Nanobody design against a DUF6455 protein from Thalassovita

The target was a DUF6455 domain-containing protein from the bacterium Thalassovita, and the sequence used may represent just one domain.

Target sequence: MSFFDRLVRTVDLMPRLAQRLGINWQNRIDRDPYGAAEYRDALMRCAQCSNDGACRRWIEQVHTADAPPDYCANHALLLRLRDETRAEAAKTTAEPQD

The binder was a nanobody, a single antibody domain with three variable loops, CDR1 to CDR3. Residues here are numbered sequentially along each chain, with no antibody numbering scheme.

Starting nanobody: QVQLQESGGGLVQAGGSLRVSCAASGRLFSIYPWAWFRQAPGKEREFLAAMFPLGLTFYGDSVRGRFTISRDYAKNSVDLQLDGLRPEDTAVYYCAAHETDPNEKGLSRKYYWGQGTQVTVSS

Predicted starting complex, target first:
Amino acid sequence: MSFFDRLVRTVDLMPRLAQRLGINWQNRIDRDPYGAAEYRDALMRCAQCSNDGACRRWIEQVHTADAPPDYCANHALLLRLRDETRAEAAKTTAEPQD
Amino acid sequence: QVQLQESGGGLVQAGGSLRVSCAASGRLFSIYPWAWFRQAPGKEREFLAAMFPLGLTFYGDSVRGRFTISRDYAKNSVDLQLDGLRPEDTAVYYCAAHETDPNEKGLSRKYYWGQGTQVTVSS
């Protein structure tokens, strides 16, 4: 299987998995000067992942989640991005009114 | 239907440069993965470069640092700049795109290939 075939087979997994955690990759890329590099690295890990079938089934079964699957090669990255996204959202909605 | 059309191939001397272009019909230019491959007679098709959504690029090891994939917004094309060409780069260069069919699910449903453009590098 060629490198391009592996990329195409798995390229949809990262944004779909991230969405279940509340992460918007386009927003990260637009706002963070290192966001594009992080996304590229995440896609590379997915392209080499042997758990793409399990990941796809998880995505189909899970609408929202607090954490990615334990087997995910991007586990630590996604937890960090989840926490950053939740902190940003909390600032927007929890701004003091008094 | 997506249709891909390569252009820009030709004859060039070793050490020279060439730009090959891939234009898609319709509105698929910016939303699907695009790739360049090449195939010389008797060899397997070799991955060269890919451009994915959000502007991400990937390169094969044999061409990293010599070839550059980019978008040409004036021509609505995905181009491959071929620098430092060598006789071993002689091949038919193909572009490919992957499209999600609206009647199917997932990104691995459909590949589109161009007819190819010949690049010949003389010593």

The site lay on the target's helices, mainly from F3 to R16 and from W25 to M44, where aromatic and aliphatic side chains mix with charged ones. All structures were predicted, and each outcome came from comparing modelled interfaces, with nothing measured in the lab. The starting nanobody, which the model could not place reliably on the target, served as the first running best.

1. The first candidate combined L56V in CDR2 with T100H and P102Y in CDR3. Without a reliable starting pose, the old residues had no contacts to assign. By the model, the candidate was more likely to bind, and it became the running best. V56 rested against the target's Y39 and R40, Y102 lay against its D12, and H100 brushed its V8 and D12. Both loops now had a foothold, though no single substitution could be credited.

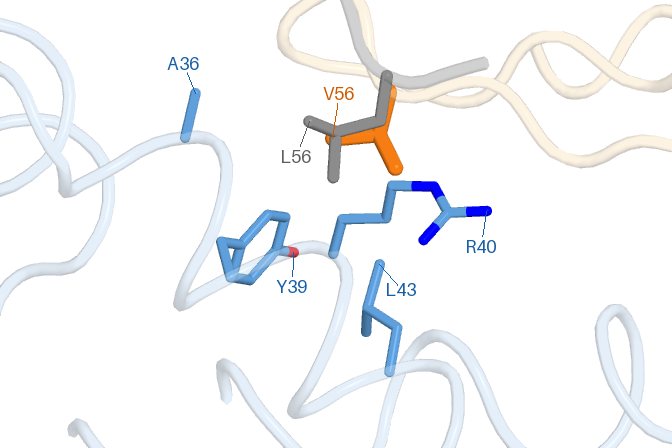
L56V near the target's A36, Y39, R40 and L43, with the old side chain in gray, the new one in orange and target residues in blue. These views use one predicted model apiece and draw its polar contacts as dashes; only those that persist from model to model count as bonds in the text.

2. R109I changed a CDR3 arginine that only grazed the target's V8 and R9. The predicted chance of binding rose, and the substitution was kept. I109 settled against both residues, while the binder's H98 gained contact with the target's F4. Isoleucine probably suited the nonpolar surface of V8 and the stem of R9, and it also removed a positive charge from beside another.

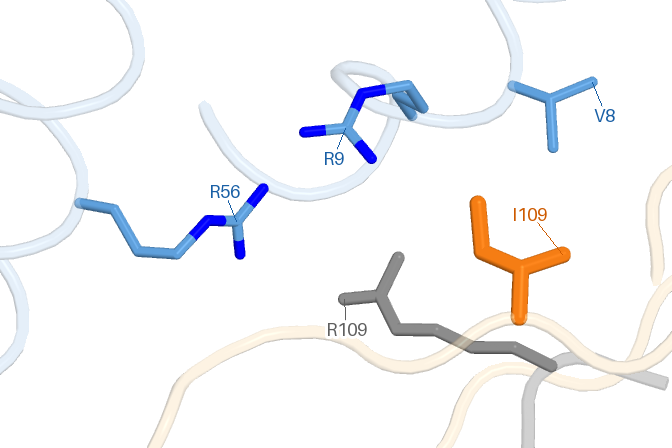
R109I with the target's V8, R9 and R56.

3. S30G and H98V came together. S30 in CDR1 had no lasting contact, while H98 in CDR3 lay against the target's F4 and V8. The model rated the pair more likely to bind, so both were carried forward. G30 stayed clear of the target, and V98 kept the histidine's partners. The binder's Y111 gained contact with F4, and its L107 left the target's R9. Valine plausibly fitted this oily patch better, but a contribution from glycine could not be excluded.

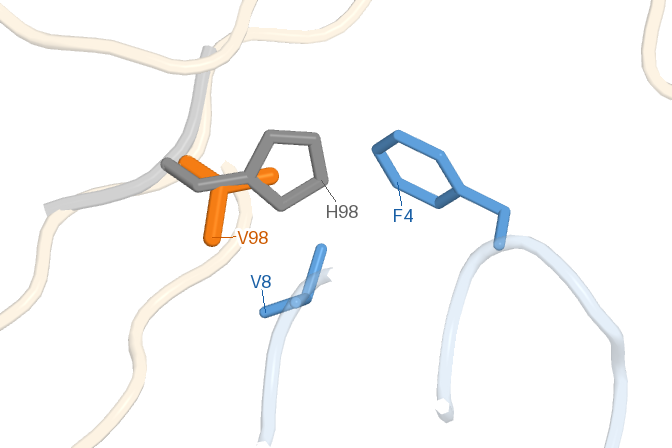
H98V with the target's F4 and V8.

4. L54N replaced a CDR2 leucine nestled among the target's W25, Q26, I29 and Y39. This candidate was far less likely to bind, by the model, and was dropped. N54 lost W25 and only skimmed the others. Despite some new contacts elsewhere, the binder's H100 and Y102 lost hydrogen bonds to the target's V8 backbone and D12. A polar amide seemed a poor replacement for leucine in this largely hydrophobic cluster.

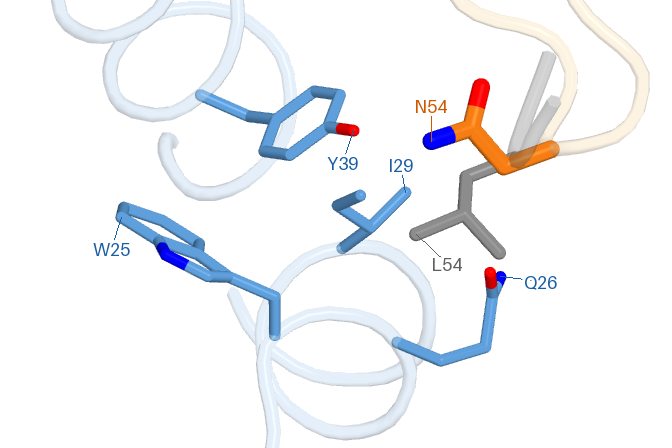
L54N with the target's W25, Q26, I29 and Y39.

5. A35W put the largest side chain in place of a CDR1 alanine that touched the target's F4. Binding became much less likely in the model, and alanine stayed. W35 still met F4, but the binder's Y111 lost its hydrogen bond to the target's D5. The indole ring probably crowded the space that F4 occupied.

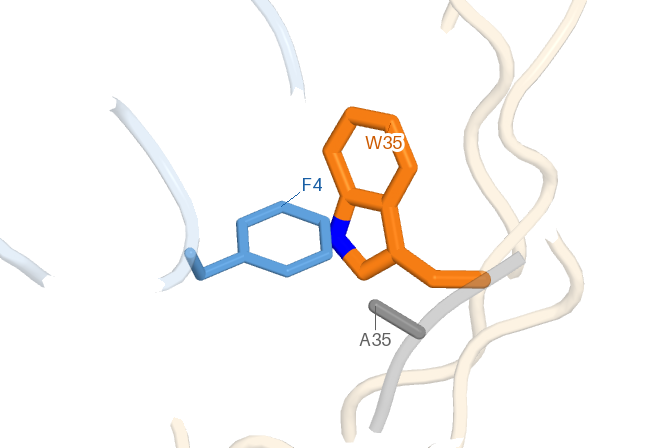
A35W with the target's F4.

6. F58I altered a CDR2 ring in contact with the target's F3, L7, R40 and M44. The predicted likelihood of binding hardly moved, leaving the running best in place. I58 reached the same residues. The binder's A50 and F52 lost the target's F4, and its T57 lost a backbone hydrogen bond to R40, while Y111 gained the target's V8. A nonpolar side chain apparently served here even without a ring.

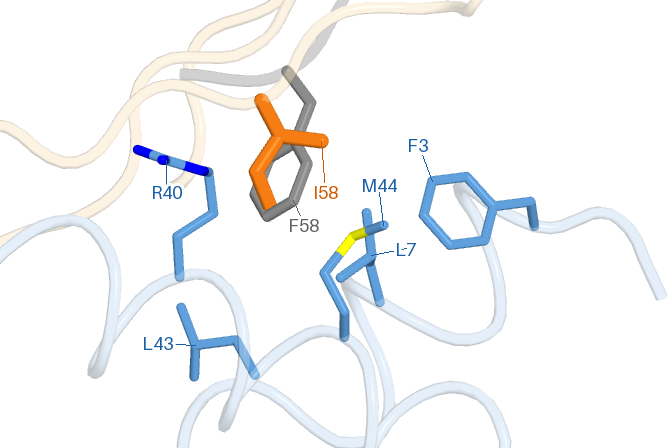
F58I with the target's F3, L7, R40, L43 and M44.

7. F52D introduced a charge in CDR2, where phenylalanine had touched the target's F4, L7 and V11. By the model, it was about as likely to bind, and it was not adopted. D52 gave up those contacts and hydrogen-bonded to the target's Y39. The binder's F58 and Y111 gained contacts, while its T57 and I109 lost some. The new interactions may have offset the old, suggesting that this ring was dispensable.

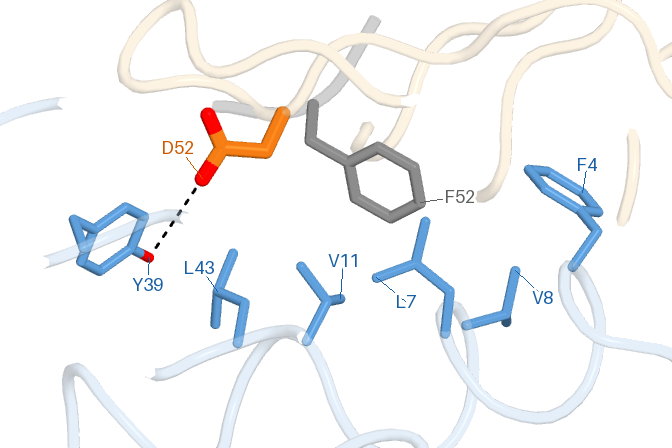
F52D with the target's F4, L7, V11 and Y39.

8. Y111K exchanged a CDR3 tyrosine that leaned on the target's F4 and hydrogen-bonded to its D5. The model saw no real change in the chance of binding, and tyrosine remained. K111 formed a salt bridge with D5 but no longer touched F4, which looked like a roughly even trade.

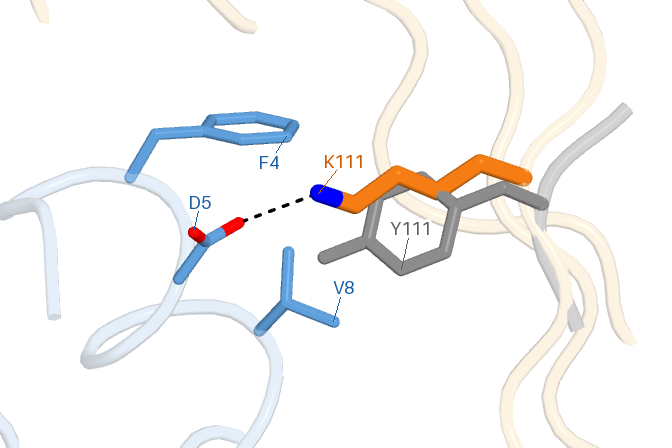
Y111K with the target's F4, D5 and V8.

9. P53G was paired with Y111M. P53 in CDR2 had lightly touched the target's Y39, and Y111 had engaged its F4 and D5. The pair came out less likely to bind in the model and was set aside. G53 made no lasting contact, and M111 kept F4 without the bond to D5. The binder's F52 lost F4, while its F58 gained the target's L43. A looser loop or the missing hydrogen bond could have been responsible.

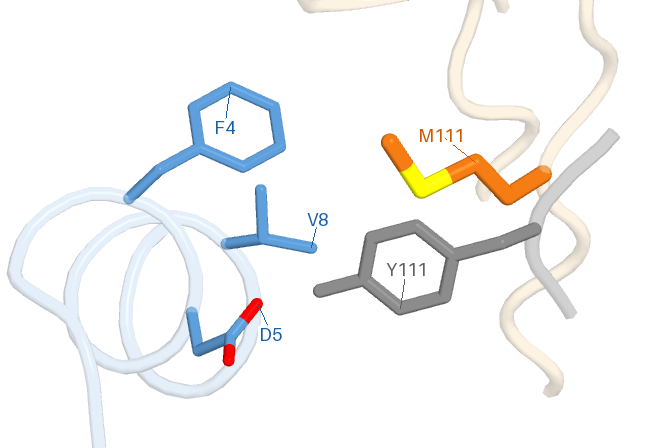
Y111M with the target's F4, D5 and V8.

10. A35M placed a flexible, nonpolar chain at the alanine beside the target's F4. Predicted binding became less likely, so the running best stood. M35 touched F4, but the binder's Y111 lost that residue and its F58 lost the target's F3. As with tryptophan, the added bulk seemed to disturb neighbouring contacts.

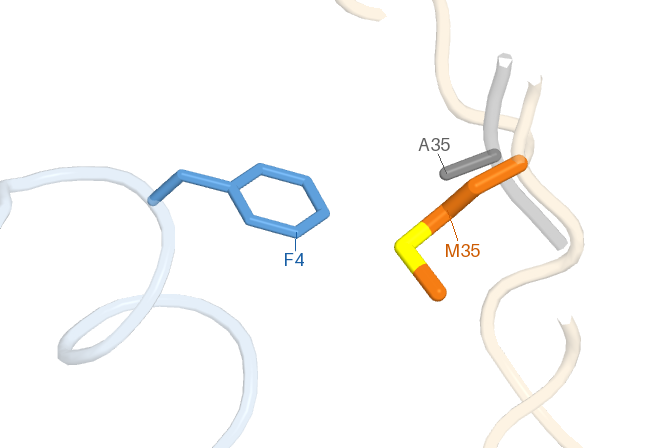
A35M with the target's F4.

11. This candidate carried F52Y, P53A and L107A. F52 had contacted the target's F4, L7 and V11, P53 had grazed its Y39, and L107 in CDR3 had rested on its R56. The model judged it far less likely to bind, and none of the substitutions was kept. No reliable pose remained, so contacts could not explain the loss. Both candidates lacking P53 fared poorly, but neither changed it alone.

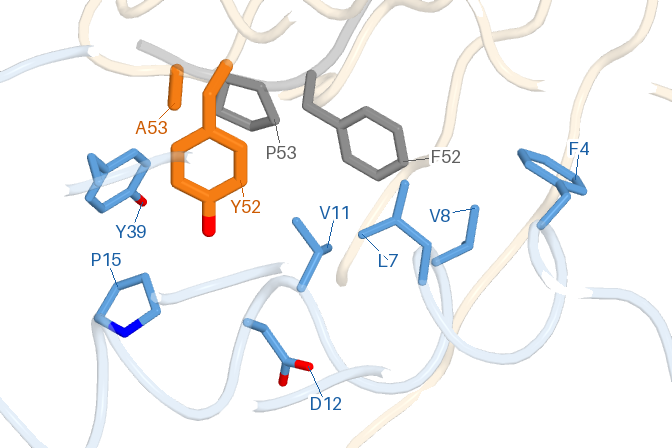
F52Y and P53A near the target's F4, L7, V11 and Y39.

12. A35R gave the alanine facing the target's F4 a long, charged replacement. The predicted chance of binding fell sharply, and the candidate was discarded. R35 touched F4, but the binder's F37 and Y111 no longer did, and its F58 lost the target's F3. Aromatic, aliphatic and charged replacements had all done worse than alanine, pointing to size as the shared problem.

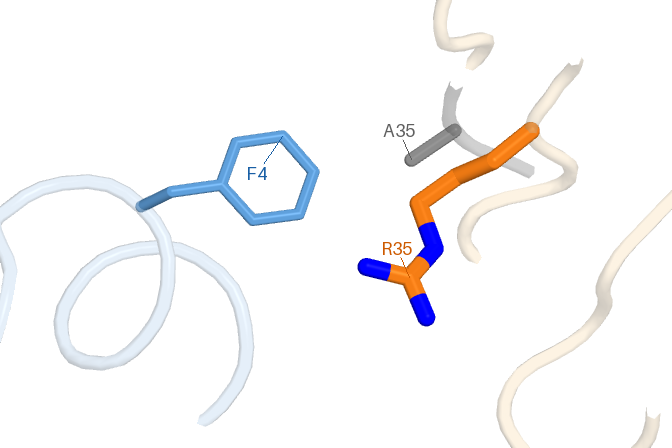
A35R with the target's F4.

13. F52I swapped the ring touching the target's F4, L7 and V11 for a branched chain. This was neither more nor less likely to bind, by the model, so phenylalanine stayed. I52 contacted the target's V11 and L43, and the binder's T57 lost its backbone bond to R40. Like aspartate, isoleucine appeared to compensate by finding a different partner.

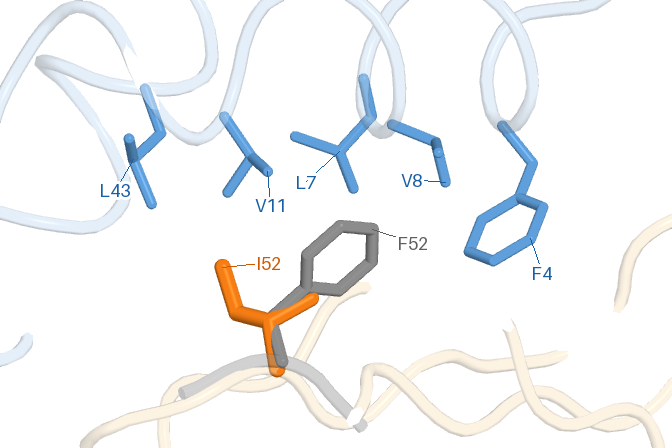
F52I with the target's F4, L7, V11 and L43.

14. K110Y changed a CDR3 lysine with no lasting target contact. The model found this candidate more likely to bind, making it the running best. Y110 also stayed off the target, although the binder's F58 gained the target's L43. That contact had appeared in rejected candidates too, so it did not explain the gain. An indirect effect on loop shape or charge was possible.

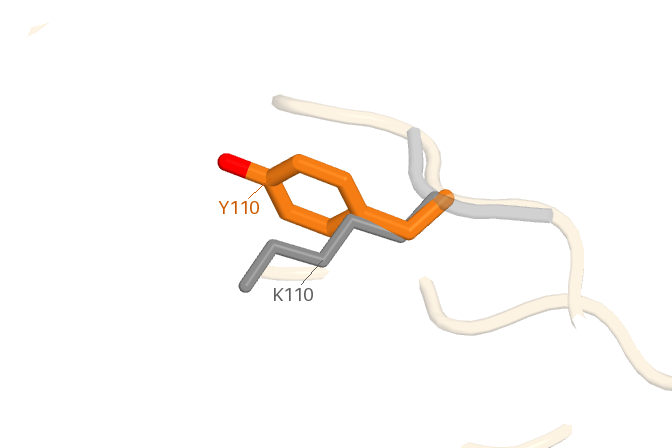
K110Y, with no target residue close enough to be drawn.

15. L54N returned, now alongside Y110, again replacing the leucine among the target's W25, Q26, I29 and Y39. It was much less likely to bind in the model and was rejected. N54 hydrogen-bonded to Q26 and kept I29, but lost W25 and Y39. The polar bond apparently could not make up for leucine's hydrophobic fit.

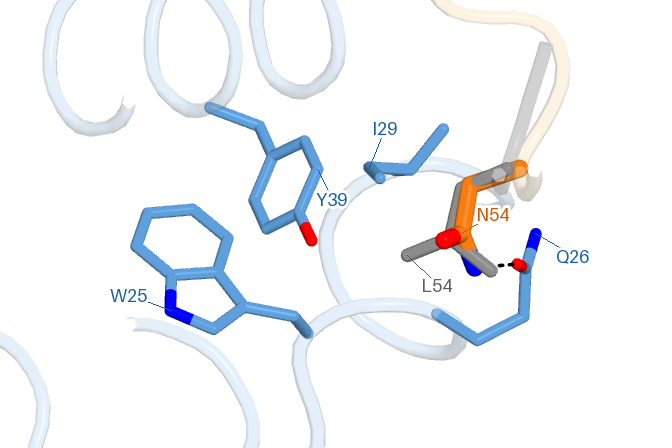
L54N with the target's W25, Q26, I29 and Y39.

16. Y111R replaced the tyrosine that engaged the target's F4 and D5. By the model, binding was less likely, and tyrosine was retained. R111 made a salt bridge with D5 but left F4, and the binder's I109 lost the target's R9. Lysine had made a similar trade without penalty in an earlier background, so arginine's bulkier tip or the changed surroundings may have mattered.

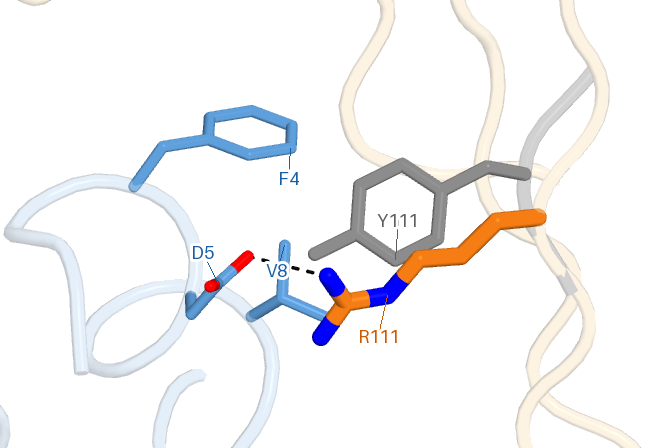
Y111R with the target's F4, D5 and V8.

The best design overall was candidate 14, carrying S30G, L56V, H98V, T100H, P102Y, R109I and K110Y. By the model it was far more likely to bind than the start, although its interface was predicted with only moderate confidence.

Final nanobody: QVQLQESGGGLVQAGGSLRVSCAASGRLFGIYPWAWFRQAPGKEREFLAAMFPLGVTFYGDSVRGRFTISRDYAKNSVDLQLDGLRPEDTAVYYCAAVEHDYNEKGLSIYYYWGQGTQVTVSS

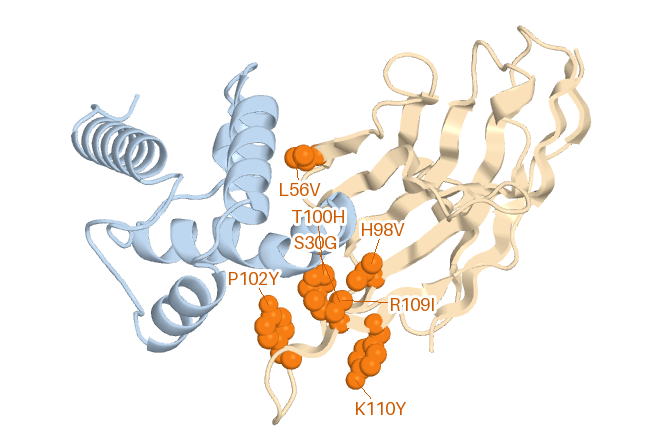
The final complex, with the target in pale blue, the binder in pale orange and side chains that differ from the start as orange spheres.

For this target, the predictions favored a close, nonpolar fit around its F4, supplied by the binder's P33, A35, F37, F47, A50, V98 and Y111, with a small side chain at position 35. They also favored leucine at binder position 54, against the target's W25, Q26, I29 and Y39, and isoleucine over arginine at 109, against its V8 and R9. The binder's V56 and a large hydrophobic residue at 58 covered the surface around the target's R40, while position 52 tolerated isoleucine or aspartate.

The favored design also had hydrogen bonds from the binder's H100, Y102, Y111 and T57 backbone to the target's V8 backbone, D12, D5 and R40, respectively. Tyrosine was preferred to lysine at binder position 110, for reasons the contacts left unclear. The predictions argued against bulk at 35, asparagine at 54 and arginine at 111, and more tentatively against replacing the binder's P53.